Side-chain requirements of a nanobody interface with GlgS

The site considered here on the glycogen synthesis protein GlgS of Enterobacteriaceae poses a mixed chemical problem. Its helices and adjoining loops present aromatic and aliphatic side chains interspersed with arginine, aspartate and small polar groups. A binder must bury the nonpolar surface without depriving the polar atoms of partners.

The target sequence is: MQLVGDRSFVSSRDLDFLAFSFARMRSLGRYLCTDAITGNMDEDCRARFLRHYANCYEQLQENTKKM

The starting design, a nanobody of 126 residues, is: QVQLVESGGGLVQAGGSLRLSCAASGRTDDIIIMGWFRQAPGKEREIVGAIITLVPDAYYADSVRGRVTISRDYAQNTVYLQMNSLKPEDTAVYYCAAIPVGGFRGLGAESSYAYWGQGTQVTVSS

The two are predicted to dock like this:
């Protein structure tokens, strides 16, 4: 029997939007814990989100340094 | 314990513009995302766009990209949907909805949204 209890559906576009938005919040000094949106993600999805979030934040910091 | 009330719907000619409002009241500090949905007659309800509470960045569905803007008035706890270049296919009931902390399952996933307004009708005549 296959259980279909998880209804989490996080598209690639969802991940991109969330990762950038969280990174931007942090760069503005407004931190929201990532647990606020990752609780229903499977491990693979959560890892991809956190990696993308970290990359976005680093790029925002690089842009600030070039200014 | 969050109440959402939409307003601003009505009849408009194709090519026209409308601004919808969603006033939030109650315990709104638990809300992380505010979204706009619409349901045309005989169709499934679909996301129009969404905004994260603390930043001005907004997500838009491809069907409306370039024609709508979501903005927020923090002082009045109100989110707006500005719709331009309206087409007859934009005719629908428009809903405001909100995702609380812990509720996120996807921006277009209706199960994420614990709070819904009653809807406001937008009719675009040709």
């Amino acid at each position: 029997m296959q259980l279909v209890g998880d209804r989490s559906f996080v598209s690639s576009r969802d991940l991109d939007f969330l990762a950038f938005s969280f990174a931007r919040m942090r760069s503005l000094g407004r931190y929201l814990c990532t647990d606020a949106i990752t609780g229903n993600m499977d491990e693979d999805c959560r890892a991809r989100f956190l990696r993308h979030y970290a990359n976005c934040y680093e790029q925002l910091q690089e842009n600030t340094k070039k200014m | 314990q969050v109440q959402l009330v939409e307003s601003g719907g009505g009849l408009v000619q194709a090519g026209g513009s409308l601004r919808l409002s969603c006033a939030a009241s109650g315990r709104t500090d638990d809300i992380i995302i505010m979204g706009w949905f619409r349901q045309a007659p005989g169709k499934e309800r679909e996301i129009v766009g969404a905004i994260i509470t603390l930043v001005p960045d907004a997500y838009y569905a491809d069907s409306v990209r370039g024609r709508v803007t979501i903005s927020r008035d923090y002082a009045q706890n109100t989110v707006y949907l500005q719709m331009n270049s309206l087409k007859p296919e934009d005719t629908a009931v428009y809903y405001c909805a909100a995702i609380p902390v812990g509720g996120f399952r996807g921006l277009g996933a209706e199960s994420s949204y614990a709070y819904w307004g009653q809807g406001t009708q937008v009719t675009v005549s040709s």

Residues are numbered sequentially along each chain, not by an antibody scheme. All structures and effects on binding are computed predictions, and none is measured. Each trial makes substitutions in the best design so far, called the reference, and is compared with it.

Initially, the nanobody's CDR2 lies along the target helix from Arg13 to Met25, while CDR3 reaches target Phe9, Val10, Asp14, Phe17, Leu18, Ala36, Ile37 and Asn40. CDR1 contributes Ile32, against target Ala36, and framework Asp62 forms a salt bridge with target Arg13.

The first trial makes Gly102Ala in CDR3, and the variant is predicted to bind more weakly than the reference. The backbone of Gly102 hydrogen bonds to the backbone of target Ala36 and also to target Asn40. With alanine, no reliable binding geometry emerges. So close an approach may leave no room even for a methyl group.

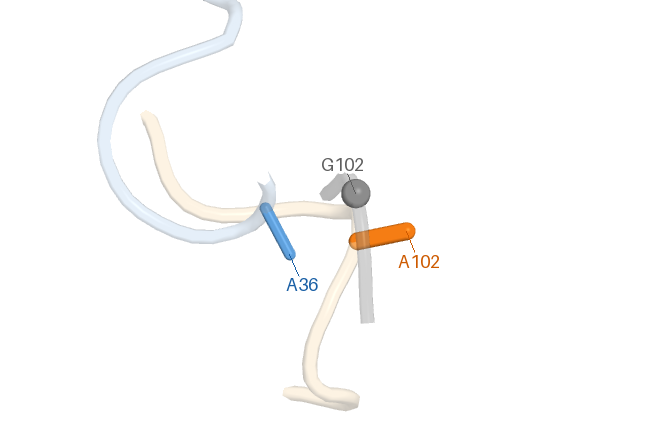
Gly102Ala is shown beside target Ala36, with the old residue gray, the new one orange and the target blue. Dashes in these pictures mark polar contacts in a single prediction; the text counts only contacts that most of the models share.

Put simply, the next combination, Asp57Asn/Ala58Leu/Gly106Val, makes the binder hold the target far less tightly in the model. In CDR2, Asp57 touches target Phe20 and forms a salt bridge with Arg24, while Ala58 only grazes target Phe17. Gly106, in CDR3, just brushes target Phe9 and Asp14. The variant has no dependable placement. Both the lost charge and the added bulk are plausible causes, and this trial cannot separate them.

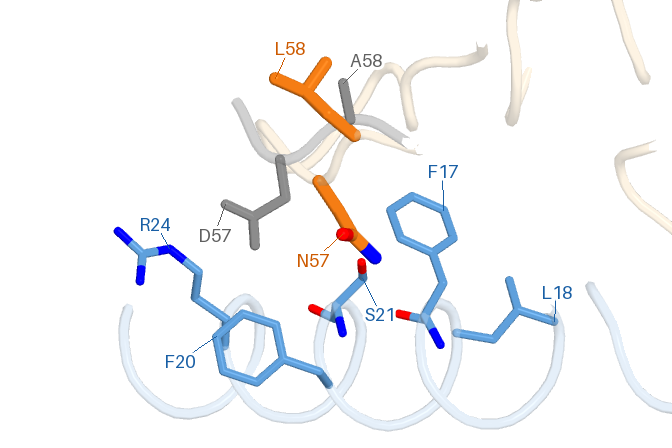
Asp57Asn and Ala58Leu are shown near target Phe17, Ser21 and Arg24, with the variant laid onto the reference pose.

For Leu54Ile/Tyr59Arg/Leu107Trp, the predicted result is much poorer binding. Leu54 of CDR2 rests on target Met25 and makes a backbone hydrogen bond to Arg30. Tyr59, also in CDR2, lies against target Arg13 and Phe17, and Leu107 of CDR3 covers target Asp14 and Phe17. How the variant sits is uncertain. Two partners of Phe17 change at once, and the new arginine might repel Arg13, but no single cause can be assigned.

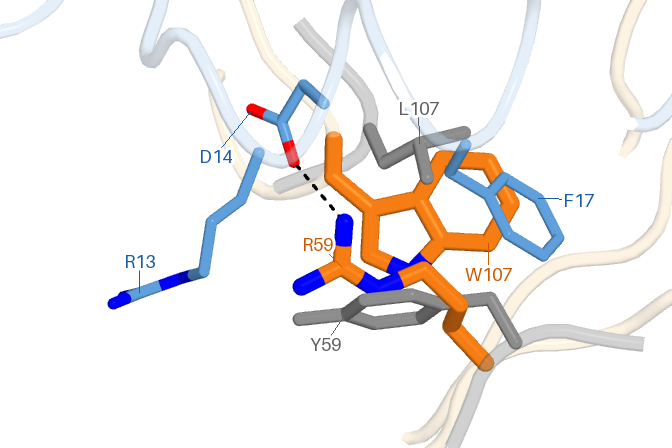
Leu107Trp and Tyr59Arg are shown with target Arg13, Asp14 and Phe17.

The Gly106Tyr variant appears, by computation, to bind less strongly than the reference. The slight contact of glycine with target Phe9 and Asp14 might suggest space to fill, yet the tyrosine variant settles into no trustworthy arrangement. The space may be too small for a ring, or CDR3 may need the backbone freedom of glycine.

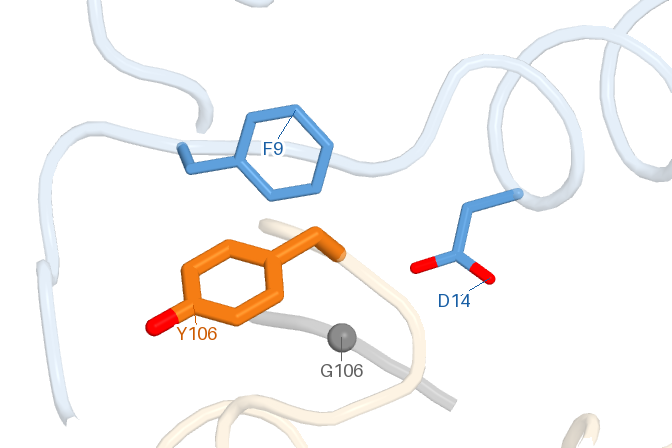
Gly106Tyr is shown with target Phe9 and Asp14.

Asp57Trp makes for a worse binder in the prediction. Tryptophan offers a broad nonpolar face near target Phe20, but cannot reproduce the aspartate's salt bridge with target Arg24, and the complex becomes ill defined. Both replacements tried here remove the charge, which is consistent with a useful ion pair, although the bulk of the indole may also matter.

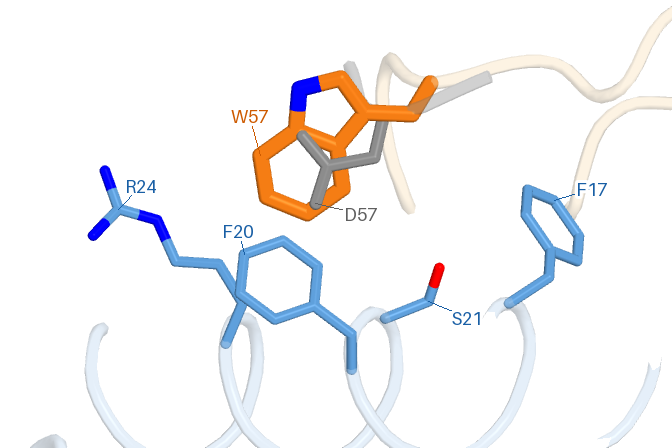
Asp57Trp is shown with target Phe17, Phe20, Ser21 and Arg24.

Set against the reference, Phe104Gly is predicted to bind far more weakly. This CDR3 ring nestles among target Val10, Leu18 and Ile37, while its backbone hydrogen bonds to Asn40. Glycine keeps the backbone atoms but removes the ring, and no convincing complex remains. The ring probably acts as a hydrophobic anchor, bridging residues far apart in the target sequence.

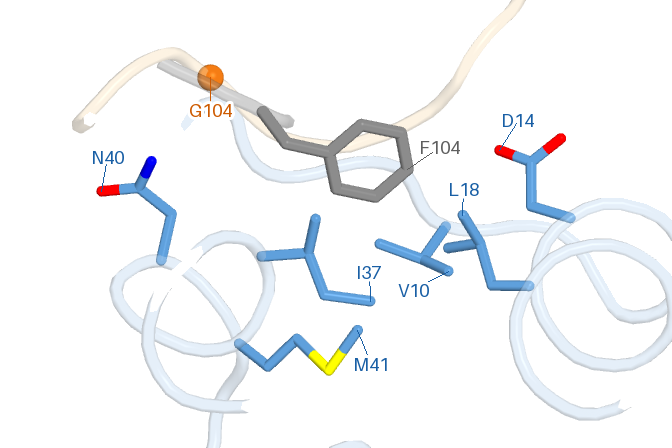
Phe104Gly is shown near target Val10, Leu18, Ile37 and Asn40, with the variant laid onto the reference pose.

In plain terms, Leu54Phe/Ala58Asp/Tyr59Trp leaves the modelled binder much less firmly attached. These CDR2 substitutions enlarge the residue on target Met25, put a charge at the edge of target Phe17, and enlarge the ring against target Arg13 and Phe17. The variant cannot be placed with confidence. Crowding or an ill-sited carboxylate could be responsible, and their effects are not isolated.

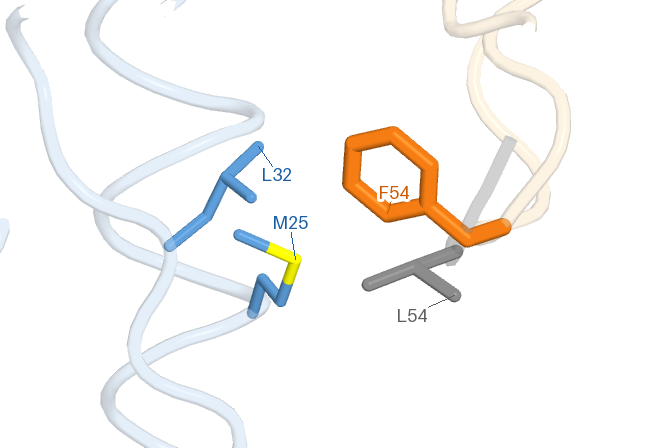
Leu54Phe is shown with target Met25 and Leu32.

The verdict on Leu107Trp alone is much poorer predicted binding. Leucine fits against target Asp14 and Phe17 and makes a backbone hydrogen bond to Asp14, whereas tryptophan leaves the binding mode unresolved. The rigid indole may be too large for this space. This substitution could by itself account for the earlier decline of Leu54Ile/Tyr59Arg/Leu107Trp, so that trial says little about its other members.

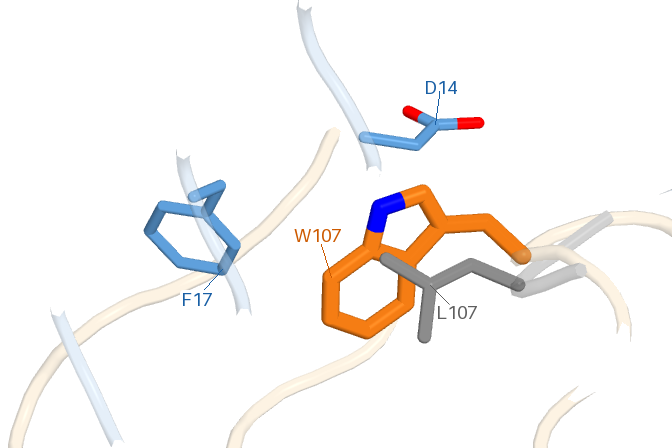
Leu107Trp is shown with target Asp14 and Phe17.

The Leu107Arg variant is expected to bind far less strongly than the reference. Arginine could in principle pair with target Asp14, but target Arg13 is also near, and no stable placement is found. Taken with tryptophan, this suggests that the position needs a compact nonpolar side chain against Phe17.

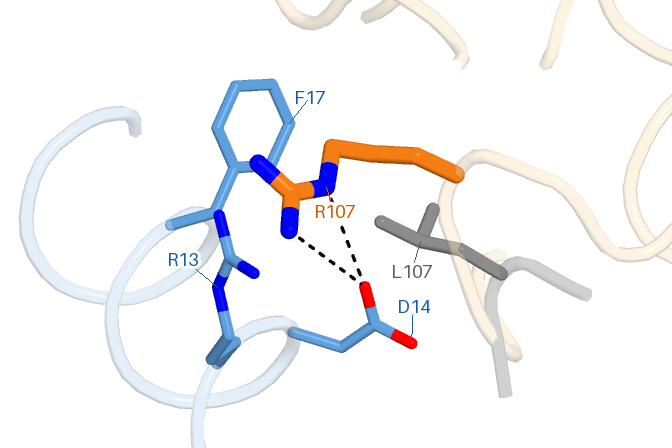
Leu107Arg is shown with target Arg13, Asp14 and Phe17.

Gly102Thr yields a worse binder in the model. As with alanine, the geometry becomes uncertain, so the backbone bonds to target Ala36 and Asn40 can no longer be established. A nonpolar and a polar side chain both lower the prediction, which points to a need for glycine's small size or its backbone angles.

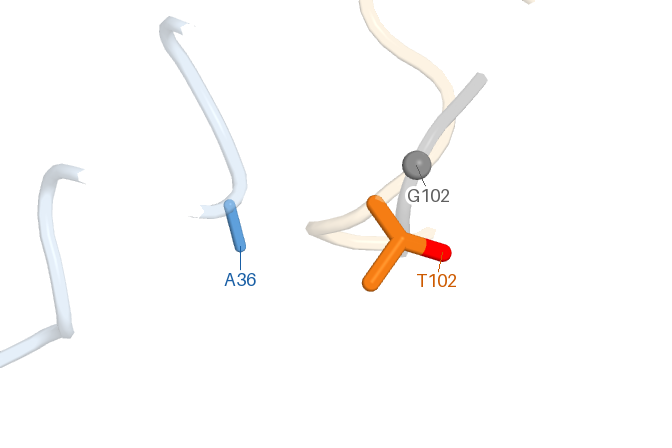
Gly102Thr is shown beside target Ala36.

Relative to the reference, Phe104Ser is predicted to bind far more weakly, and the variant has no well-defined position on the target. A small hydroxyl side chain cannot span target Val10, Leu18 and Ile37. Because serine is less flexible than glycine and fares similarly, the missing ring is a likelier explanation than a loosened loop.

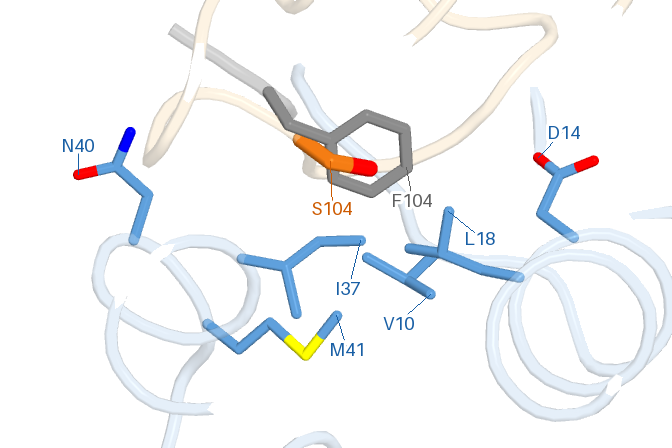
Phe104Ser is shown with target Val10, Leu18, Ile37 and Asn40.

With Phe104Tyr, the modelled binder holds the target about as tightly as before. Tyrosine preserves the contacts with target Val10, Leu18 and Ile37 and the backbone bond to Asn40. It also reaches Met41 and Asp14, hydrogen bonding to the latter, while binder Asp57 gains a hydrogen bond to target Ser21. The ring seems to be what matters, and the new bonds may merely repay the cost of taking polar groups out of water. The starting design remains the reference.

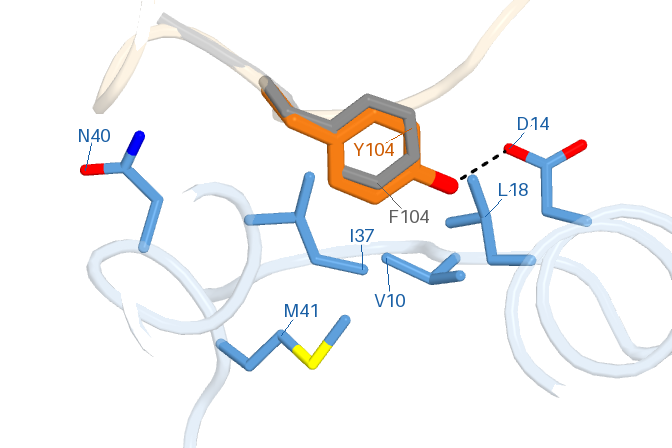
Phe104Tyr is shown with target Val10, Asp14, Leu18, Ile37 and Met41.

The outcome for Ile52Met, in CDR2, is greatly improved predicted binding. Isoleucine touches target Phe17, Ser21 and Met25. Methionine keeps the first two and exchanges Met25 for Leu18 and Phe22. Binder Asp57 also comes to lie against target Phe17 and Ser21, with a hydrogen bond to the serine. The longer, unbranched side chain probably reaches hydrophobic surface that isoleucine cannot, and may let the loop seat more closely. This variant becomes the reference.

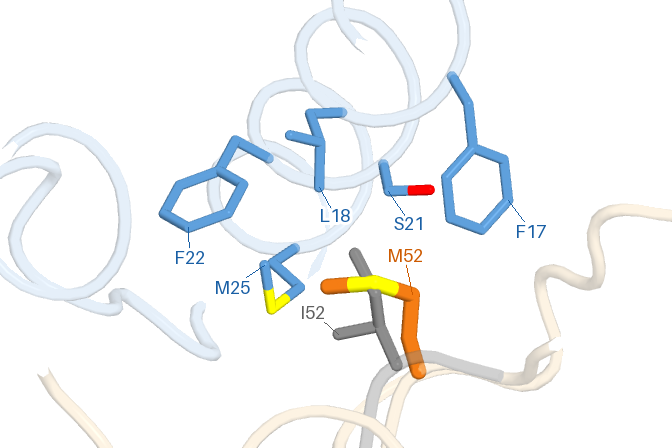
Ile52Met is shown with target Phe17, Leu18, Ser21, Phe22 and Met25.

Pro100Leu, added to Ile52Met, is computed to bind more strongly than the reference. Neither residue at this CDR3 position makes a persistent contact with the target, so the contacts do not explain the gain. Releasing the proline's backbone constraint might alter the shape of the loop. The substitution is carried forward.

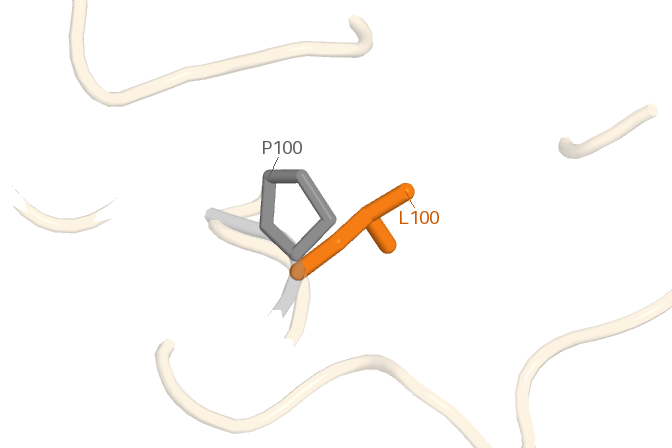
Pro100Leu is shown with no target residue close enough to be drawn.

Asp29Ser, in CDR1, makes for an essentially unchanged binder in the prediction. Neither aspartate nor serine engages the target steadily, and the loss of a contact between binder Pro56 and target Arg24 has no evident cost. The reference keeps Asp29.

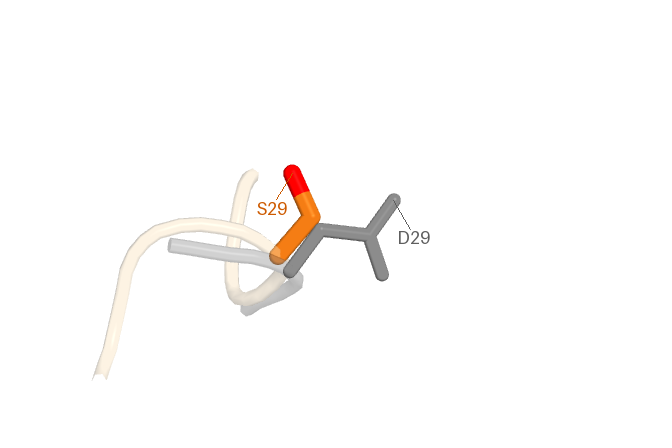
Asp29Ser is shown with no target residue within drawing range.

Compared with the reference, Thr53Ala/Val55Ile/Val101Pro is predicted to bind more tightly. In CDR2, position 53 has no lasting target contact in either form, while Ile55 extends the valine's contact with target Met25 to Ser21 and Arg24. In CDR3, Pro101 rests on target Ala36 as valine does. Binder Met52 now also reaches target Met25, and Pro56 loses its contact with Arg24. Fuller coverage of the helix or a stiffer CDR3 could contribute, but no substitution can be credited alone. All three are retained.

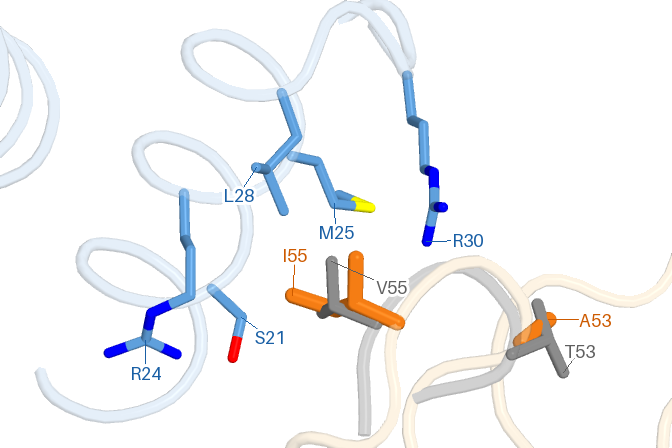
Val55Ile and Thr53Ala are shown with target Ser21, Arg24, Met25, Leu28 and Arg30.

The best design overall therefore carries Ile52Met/Thr53Ala/Val55Ile/Pro100Leu/Val101Pro. It is predicted to bind far better than the starting design, with a confidently modelled interface, although framework Arg65 lies near the like charge of target Arg13.

Its sequence is: QVQLVESGGGLVQAGGSLRLSCAASGRTDDIIIMGWFRQAPGKEREIVGAIMALIPDAYYADSVRGRVTISRDYAQNTVYLQMNSLKPEDTAVYYCAAILPGGFRGLGAESSYAYWGQGTQVTVSS

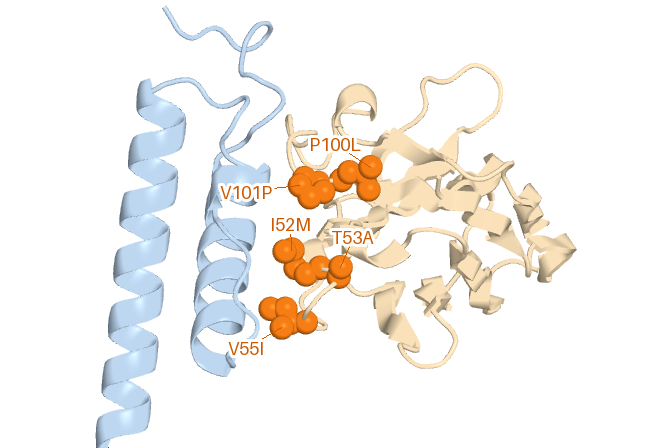
The final complex is shown with the target pale blue, the binder pale orange and the side chains that differ from the start as orange spheres.

The predictions favor a binder that fits the hydrophobic face of GlgS at three main positions. Position 52 benefits from a long, flexible nonpolar side chain, methionine, across target Phe17, Leu18, Phe22 and Met25. Position 104 needs a ring, phenylalanine or tyrosine, among target Val10, Leu18 and Ile37. Position 107 is best left as leucine against target Asp14 and Phe17. Around these, the favored design keeps glycine at 102 for backbone bonding to target Ala36 and Asn40, glycine at 106, and aspartate at 57 facing target Ser21 and Arg24. Leu100 helps without a direct contact, whereas Ala53, Ile55 and Pro101 are supported only as a group. The changes to avoid are side chains at 102, bulk at 106, tryptophan at 57, tryptophan or arginine at 107, and loss of the ring at 104.